Designing a minibinder against a TetR family regulator

The target was a TetR family transcriptional regulator from Thermoproteaceae, possibly a single domain of it. The site was a mostly helical surface, with a hydrophobic patch bordered by arginines and lysines.

Target sequence: MKYSPKTKKGEESLNKILNAAIAVIAEKGFNDASIDEITSRAGVSHGLFYFYFNNKDELLNELVKRINRDMRHYLTLSTAGLSDRISIEKRGFEAFFDWMYYNQYLYKILIEAESNNIELYKWHYMKLSERYSRKLSEAMNRGEIARYDPEALSFILMGIADFIAKRYILWVNNKIPRYVIDEVNKILERILNPRCNC

Starting binder, 82 residues: MSEIGREGLERVAAKSGDPRVLENAERLFERLYERYGDDEARLASVVNKAVDYIKAFLDDGDDDDDDLEDQFDFIYNFIINQ

Here is the predicted structure of the unmutated complex.
Amino acid sequence: MKYSPKTKKGEESLNKILNAAIAVIAEKGFNDASIDEITSRAGVSHGLFYFYFNNKDELLNELVKRINRDMRHYLTLSTAGLSDRISIEKRGFEAFFDWMYYNQYLYKILIEAESNNIELYKWHYMKLSERYSRKLSEAMNRGEIARYDPEALSFILMGIADFIAKRYILWVNNKIPRYVIDEVNKILERILNPRCNC
Amino acid sequence: MSEIGREGLERVAAKSGDPRVLENAERLFERLYERYGDDEARLASVVNKAVDYIKAFLDDGDDDDDDLEDQFDFIYNFIINQ
């Protein structure tokens, strides 16, 4: 991004562009989303768009960075106050499914990034894994969960979360059924419980 | 009015050792008070949640470039949307 706003009015203008871009890209795909349609829907000039971004690729980069931050913050706050790692994981999966249901357009932006900026897509998951694997490793060292390679475990868990969310939320545009959450919780308990004879 | 709620929130923020965290925590309390101040029980409840949320961000040790104002705006929006 060429310019990060330092005033409330500048922040509001940037948010108009970002919110319009999310809608247009989620509806039409990244390649078919024109700057003309984005600026028209945002109620802003082309000049204001180009004040913040040289092109759509810089816009996509900013969107994915904000999605990454929003998702991480939501999960952090949703698990606040819990101290048991397995409970944190179960609540974290539920929170992720809630986030996914209410933020489906944002997840579609991530799908568009896979096709249109693979390094940004990889960055998103590597950034998530960096923090997640540290927390898992700390829990392993305290004996709260079974020991695995922390990075591999983080991607296993994210993989379960992502594909379950695709099948039971995104493909059907519905809240995740309770029985699916119960199945995920059974798997989490079996995988993570250090006393499980598996 | 309950200064106890304010004191708890300020105490958590002060433990960070960063005066900007305390500044933002005070601002967060004022926003919560403005919105919930007519309901003493609800104000106490949301201030207690805010304490937990501030602790969670401080403990997270996020090395992102996210500024404190954005984090505290996220806390506020998280509370009002619950």

All structures and outcomes here were computed, and none was measured in an experiment. The binder met the site with its third and fourth helices and the acidic loop between them. Each design was built on the best design so far and compared with it, and its swaps were kept only if it did better.

The first design was F57S/D66P. Binder F57, on the third helix, had rested against target H73, T76 and L77, while D66 in the loop had paired with target R69 and hydrogen-bonded to H73. With these swaps, the target was predicted to be held about equally tightly. The serine only grazed the surface and the proline had no lasting contact. New contacts, from binder D64 to target K127 and binder I75 to target L77, may have compensated.

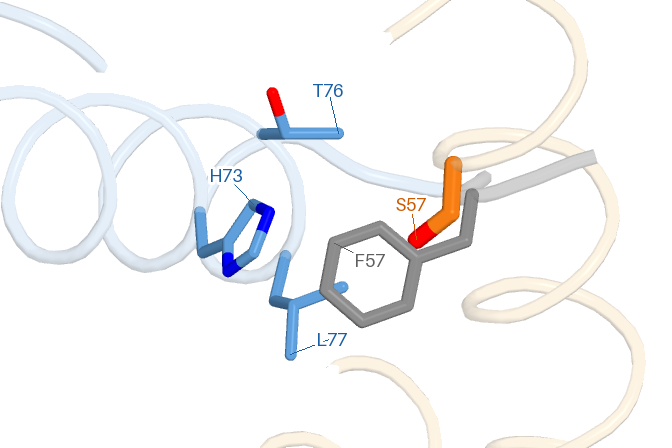
F57S beside target H73, T76 and L77, with the old side chain gray, the new one orange and target residues blue. In every panel, a dashed line is a polar contact in that particular model; the text counts only contacts that most of the models share.

In Y53I/D62L, the third-helix tyrosine had covered target L77 and A80, and the loop aspartate had formed salt bridges with target R72 and R131. The predicted effect on binding was strongly negative. The binder could not be placed reliably, so no contacts could explain the drop.

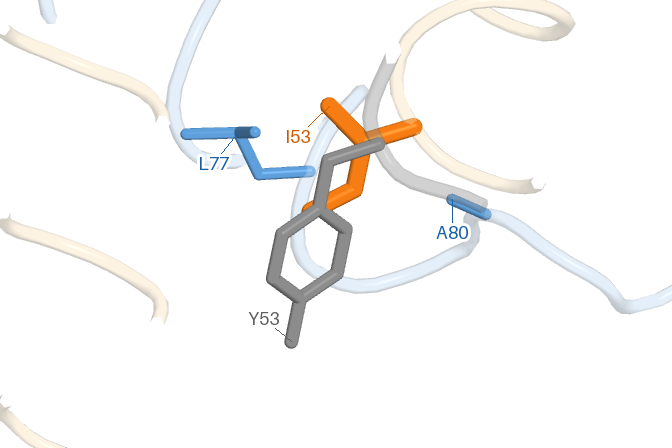
Y53I with target L77 and A80.

D62Y/D66L replaced the loop aspartates that had paired with target R72, R131 and R69. This variant's modelled engagement with the target remained roughly steady. Neither new residue held a contact, but binder D59 paired with target K135 and binder D70 with target R69, suggesting that nearby acids could stand in.

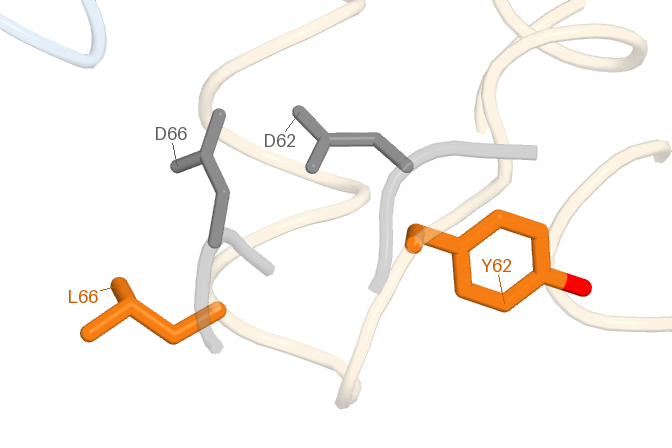
D62Y and D66L, with the old binder laid onto the new pose.

In Y53W/F78R, the tyrosine had lain on target L77 and A80, and the fourth-helix phenylalanine on target Y74, L77 and S78. Were these swaps adopted, the predicted hold on the target would be far weaker. Both new residues touched target L77 and the arginine hydrogen-bonded to S78, but their packing on target A80 and Y74 was gone. A charge beside the hydrophobic patch was plausibly costly, though the bulky tryptophan could also have contributed.

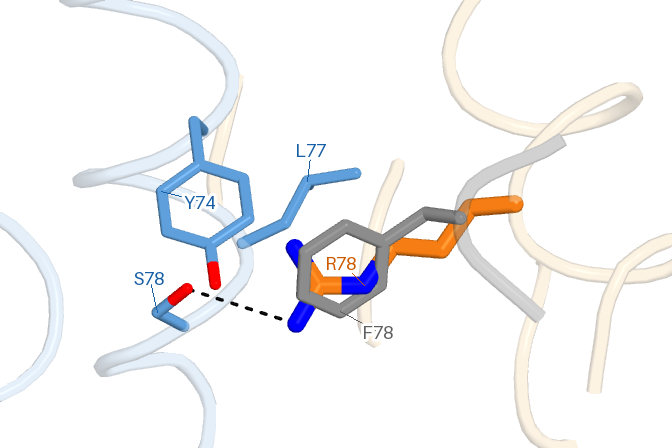
F78R with target Y74, L77 and S78.

F57H/F74R changed two rings that had shared target H73 and L77, the first also reaching target T76 and the second, from the fourth helix, target D70 and Y74. The computed effect on binding was strongly negative. The histidine kept only target L77. The arginine paired with target D70 and hydrogen-bonded to H73, but left L77 and sat near the like charge of R69. Thinning the hydrophobic cover at both positions may have been too much.

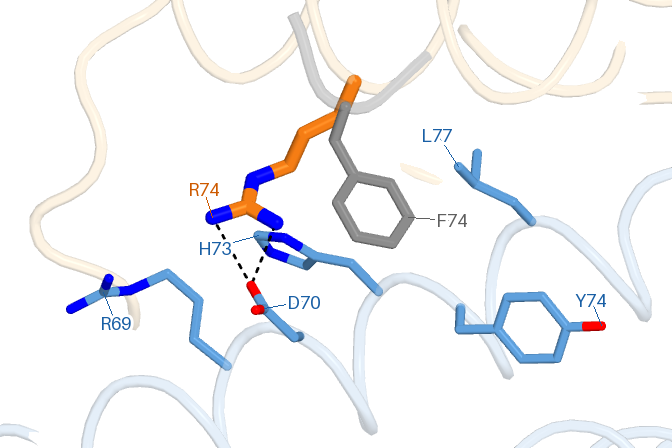
F74R with target R69, D70, H73, Y74 and L77.

Q71P/F78V altered the fourth helix, where the glutamine had just reached target H73 and the phenylalanine had leaned on target Y74, L77 and S78. Predicted engagement faded sharply. No trustworthy pose emerged, leaving the cause open. Proline tends to break helices and valine has much less reach than phenylalanine, so either could have been responsible.

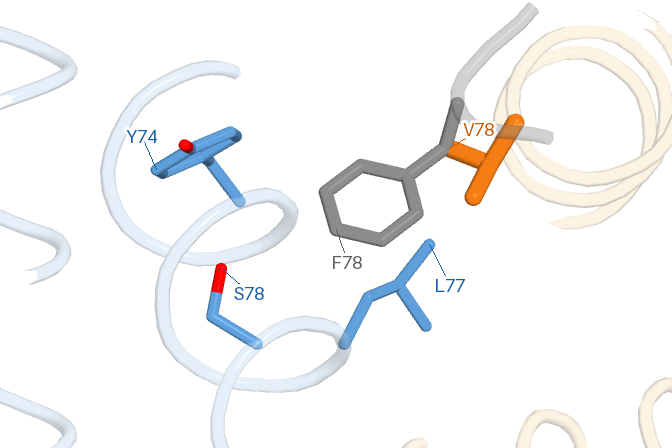
F78V with target Y74, L77 and S78.

D62E/F74R lengthened the acid that had bridged target R72 and R131, and again put arginine in place of the ring over target D70, H73, Y74 and L77. The target was expected to be held about as tightly as before. The glutamate found no stable partner, and the arginine again met target D70 and H73. Arginine was thus tolerable here, which suggested that the loss with F57H/F74R involved the histidine, alone or in combination.

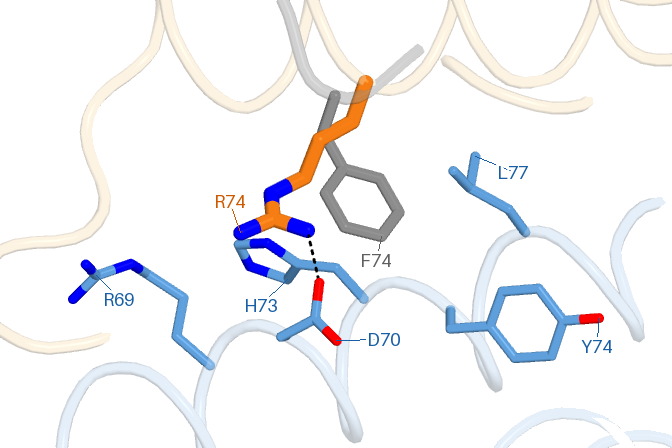
F74R among target R69, D70, H73, Y74 and L77.

D62W/F74I replaced the same bridging aspartate and the same ring. The modelled effect on binding was strongly negative. The tryptophan made no lasting contact, the isoleucine only brushed target H73 and L77, and binder D60 lost its salt bridge to target R131. The branched isoleucine may have fitted poorly, but its role was not isolated.

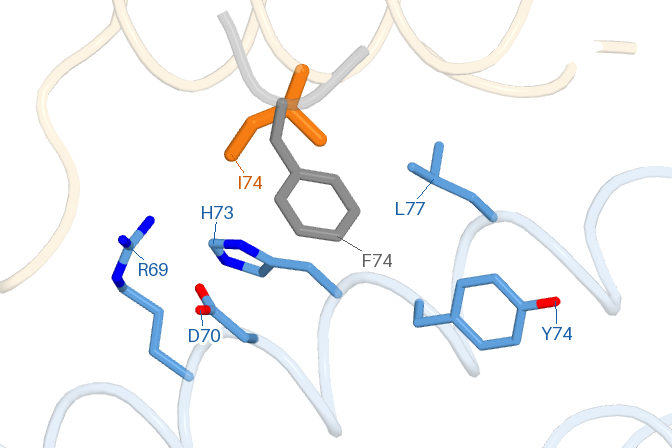
F74I with target R69, D70, H73, Y74 and L77.

In F57K/F78M, both rings had touched target L77, the first also meeting target H73 and T76 and the second target Y74 and S78. This variant's computed engagement fell steeply. The methionine still lay against target Y74 and L77, but the lysine held no contact, and binder D60 lost its hydrogen bond to target T76. Flexible chains, one of them charged, probably covered the patch less well than two rings.

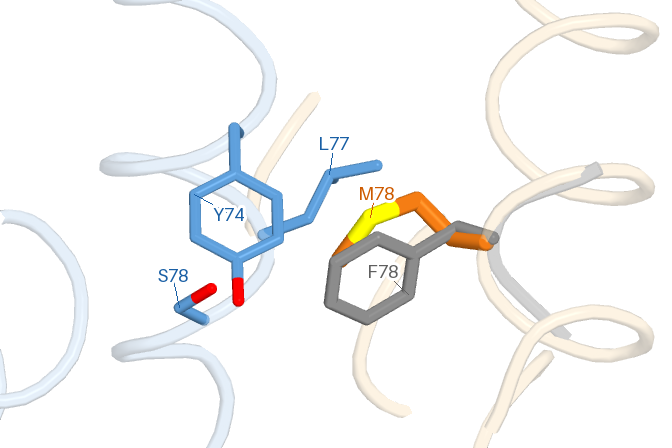
F78M with target Y74, L77 and S78.

In R20E/D66E, the arginine on the second helix had made no lasting target contact, while the aspartate had engaged target R69 and H73. The target was predicted to be held more tightly, and this became the best design so far. Binder E66 kept the salt bridge and hydrogen bond and added packing against target H73, while binder D60 settled against target R131. The extra methylene may have given a better reach. Binder E20 stayed off the interface, but its negative charge could have suited this basic site, so neither swap could take sole credit.

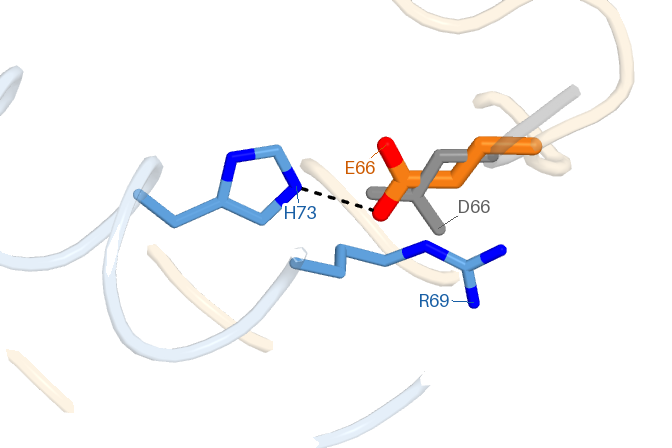
D66E with target R69 and H73.

A56L/E66P changed a third-helix alanine that had lightly touched target T76 and A80, along with the new glutamate on target R69 and H73. The predicted effect on binding was strongly negative. The leucine pressed against target T76 and A80, but the proline had no steady partner and binder D60 lost its hydrogen bond to target T76. Since proline had been tolerated at this position earlier, crowding by the leucine was a plausible cause, alongside removal of the glutamate.

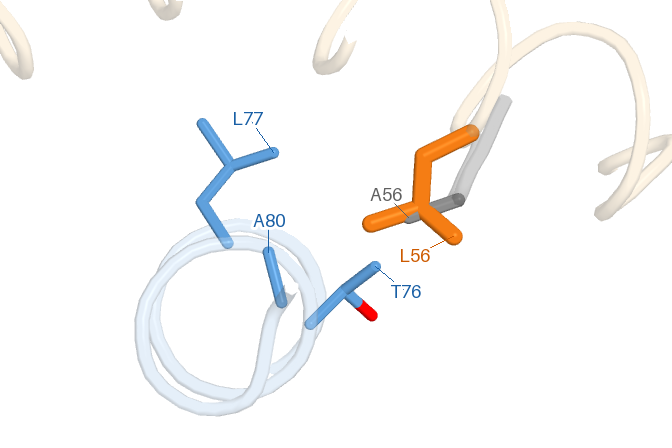
A56L with target T76, L77 and A80.

E66D/F74W shortened the acid on target R69 and H73 and enlarged the ring over target D70, H73, Y74 and L77. Modelled engagement faded. The tryptophan kept the ring's partners and added a hydrogen bond to target D70, but the aspartate retained only packing on target R69, and binder D63 lost its salt bridge to target K127. The weakened loop contacts may have outweighed the new bond.

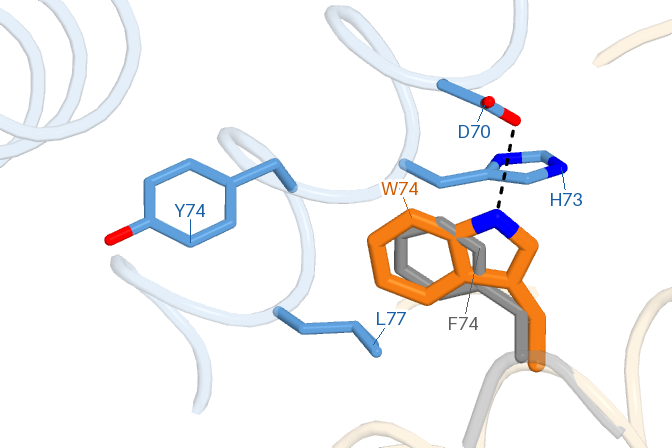
F74W with target D70, H73, Y74 and L77.

In Y53I/A56Y, the tyrosine had covered target L77 and A80, and the alanine had sat close to target T76 and A80. Were these swaps adopted, the expected hold on the target would be far weaker. The pose was too uncertain to give contacts. Losing the ring at binder position 53, adding bulk at 56, or both could have unseated the third helix.

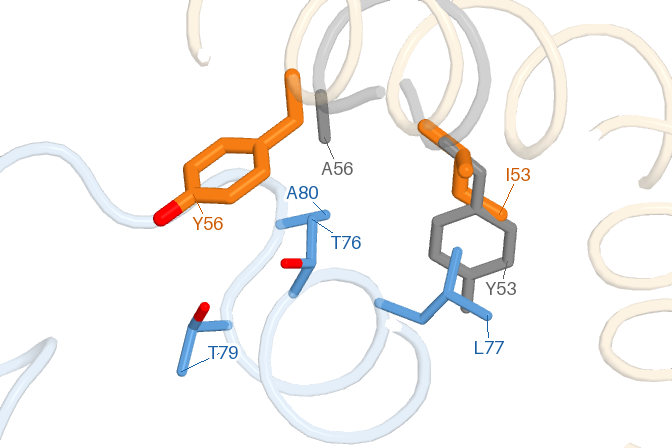
A56Y and Y53I with target T76, L77, T79 and A80.

D62N/F74L changed an aspartate that by then only grazed target R72, K127 and R131, and the ring spanning target D70, H73, Y74 and L77. The computed effect on binding was about neutral. The asparagine had no stable contact and the leucine kept only target H73. New packing of binder D52 on target G81 and binder D64 on target R69 may have offset the losses.

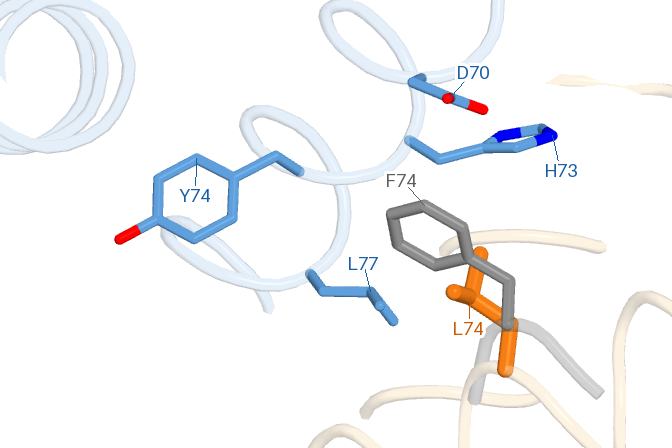
F74L with target D70, H73, Y74 and L77.

D62L/F74Y replaced the same loosely engaged aspartate and the same ring. Predicted engagement intensified, and both swaps were carried forward. Binder Y74 still lay on target D70, H73 and L77, and now hydrogen-bonded to the target D70 side chain and to the backbone of target D70 and Y74. The leucine made no lasting contact, while binder D63 gained packing on target R69 and binder E66 lost its packing on target H73. A hydroxyl added to a ring that already fitted seemed the likeliest reason, though the leucine could have helped by reshaping the loop.

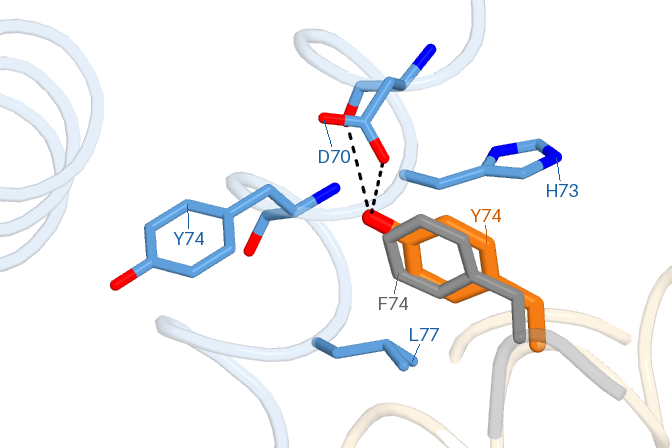
F74Y with target D70, H73, Y74 and L77.

In Y53E/D60E, the tyrosine had rested on target L77 and A80, and the third-helix aspartate had hydrogen-bonded to target T76 and paired with target R131 and K135. The target was predicted to be held far more weakly. There was no reliable pose to explain why. A charge facing the hydrophobic patch was a likely penalty, and the longer acid may also have upset the polar contacts.

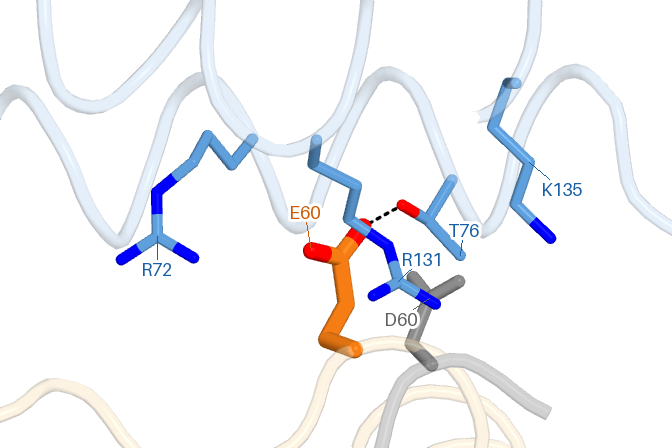
D60E with target R72, T76, R131 and K135.

The best design overall carried R20E/D62L/D66E/F74Y. It was predicted to bind better than the starting binder, and its interface was modelled with confidence.

Final binder sequence: MSEIGREGLERVAAKSGDPEVLENAERLFERLYERYGDDEARLASVVNKAVDYIKAFLDDGLDDDEDLEDQFDYIYNFIINQ

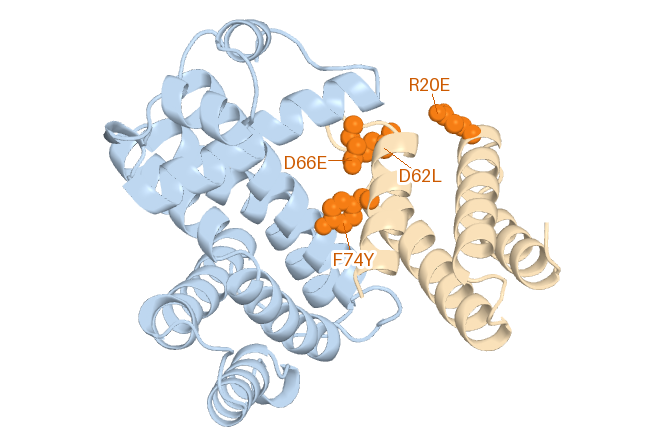
The whole final complex, with the target pale blue, the binder pale orange and the side chains that differ from the start as orange spheres.

Taken together, the predictions favored aromatic rings around target L77, supplied by binder Y53, F57, Y74 and F78. Every design that replaced binder Y53 or F78 fared far worse, though each carried a second swap. Binder position 57 tolerated serine once, whereas designs with histidine or lysine there fell sharply. At binder position 74, tyrosine appeared best, combining packing with hydrogen bonds around target D70. Leucine and arginine could be tolerated there, while the isoleucine and tryptophan designs lost ground.

At the basic rim, the predictions favored acids: binder D60 toward target R131 and K135, binder D63 toward target R69, R72 and K127, and glutamate at binder position 66 beside target R69 and H73. Binder position 62 accepted varied side chains and did not need a charge. The changes to avoid, as far as paired swaps could show, were charged residues at binder positions 53, 57 and 78, bulk in place of binder A56, and proline within the fourth helix.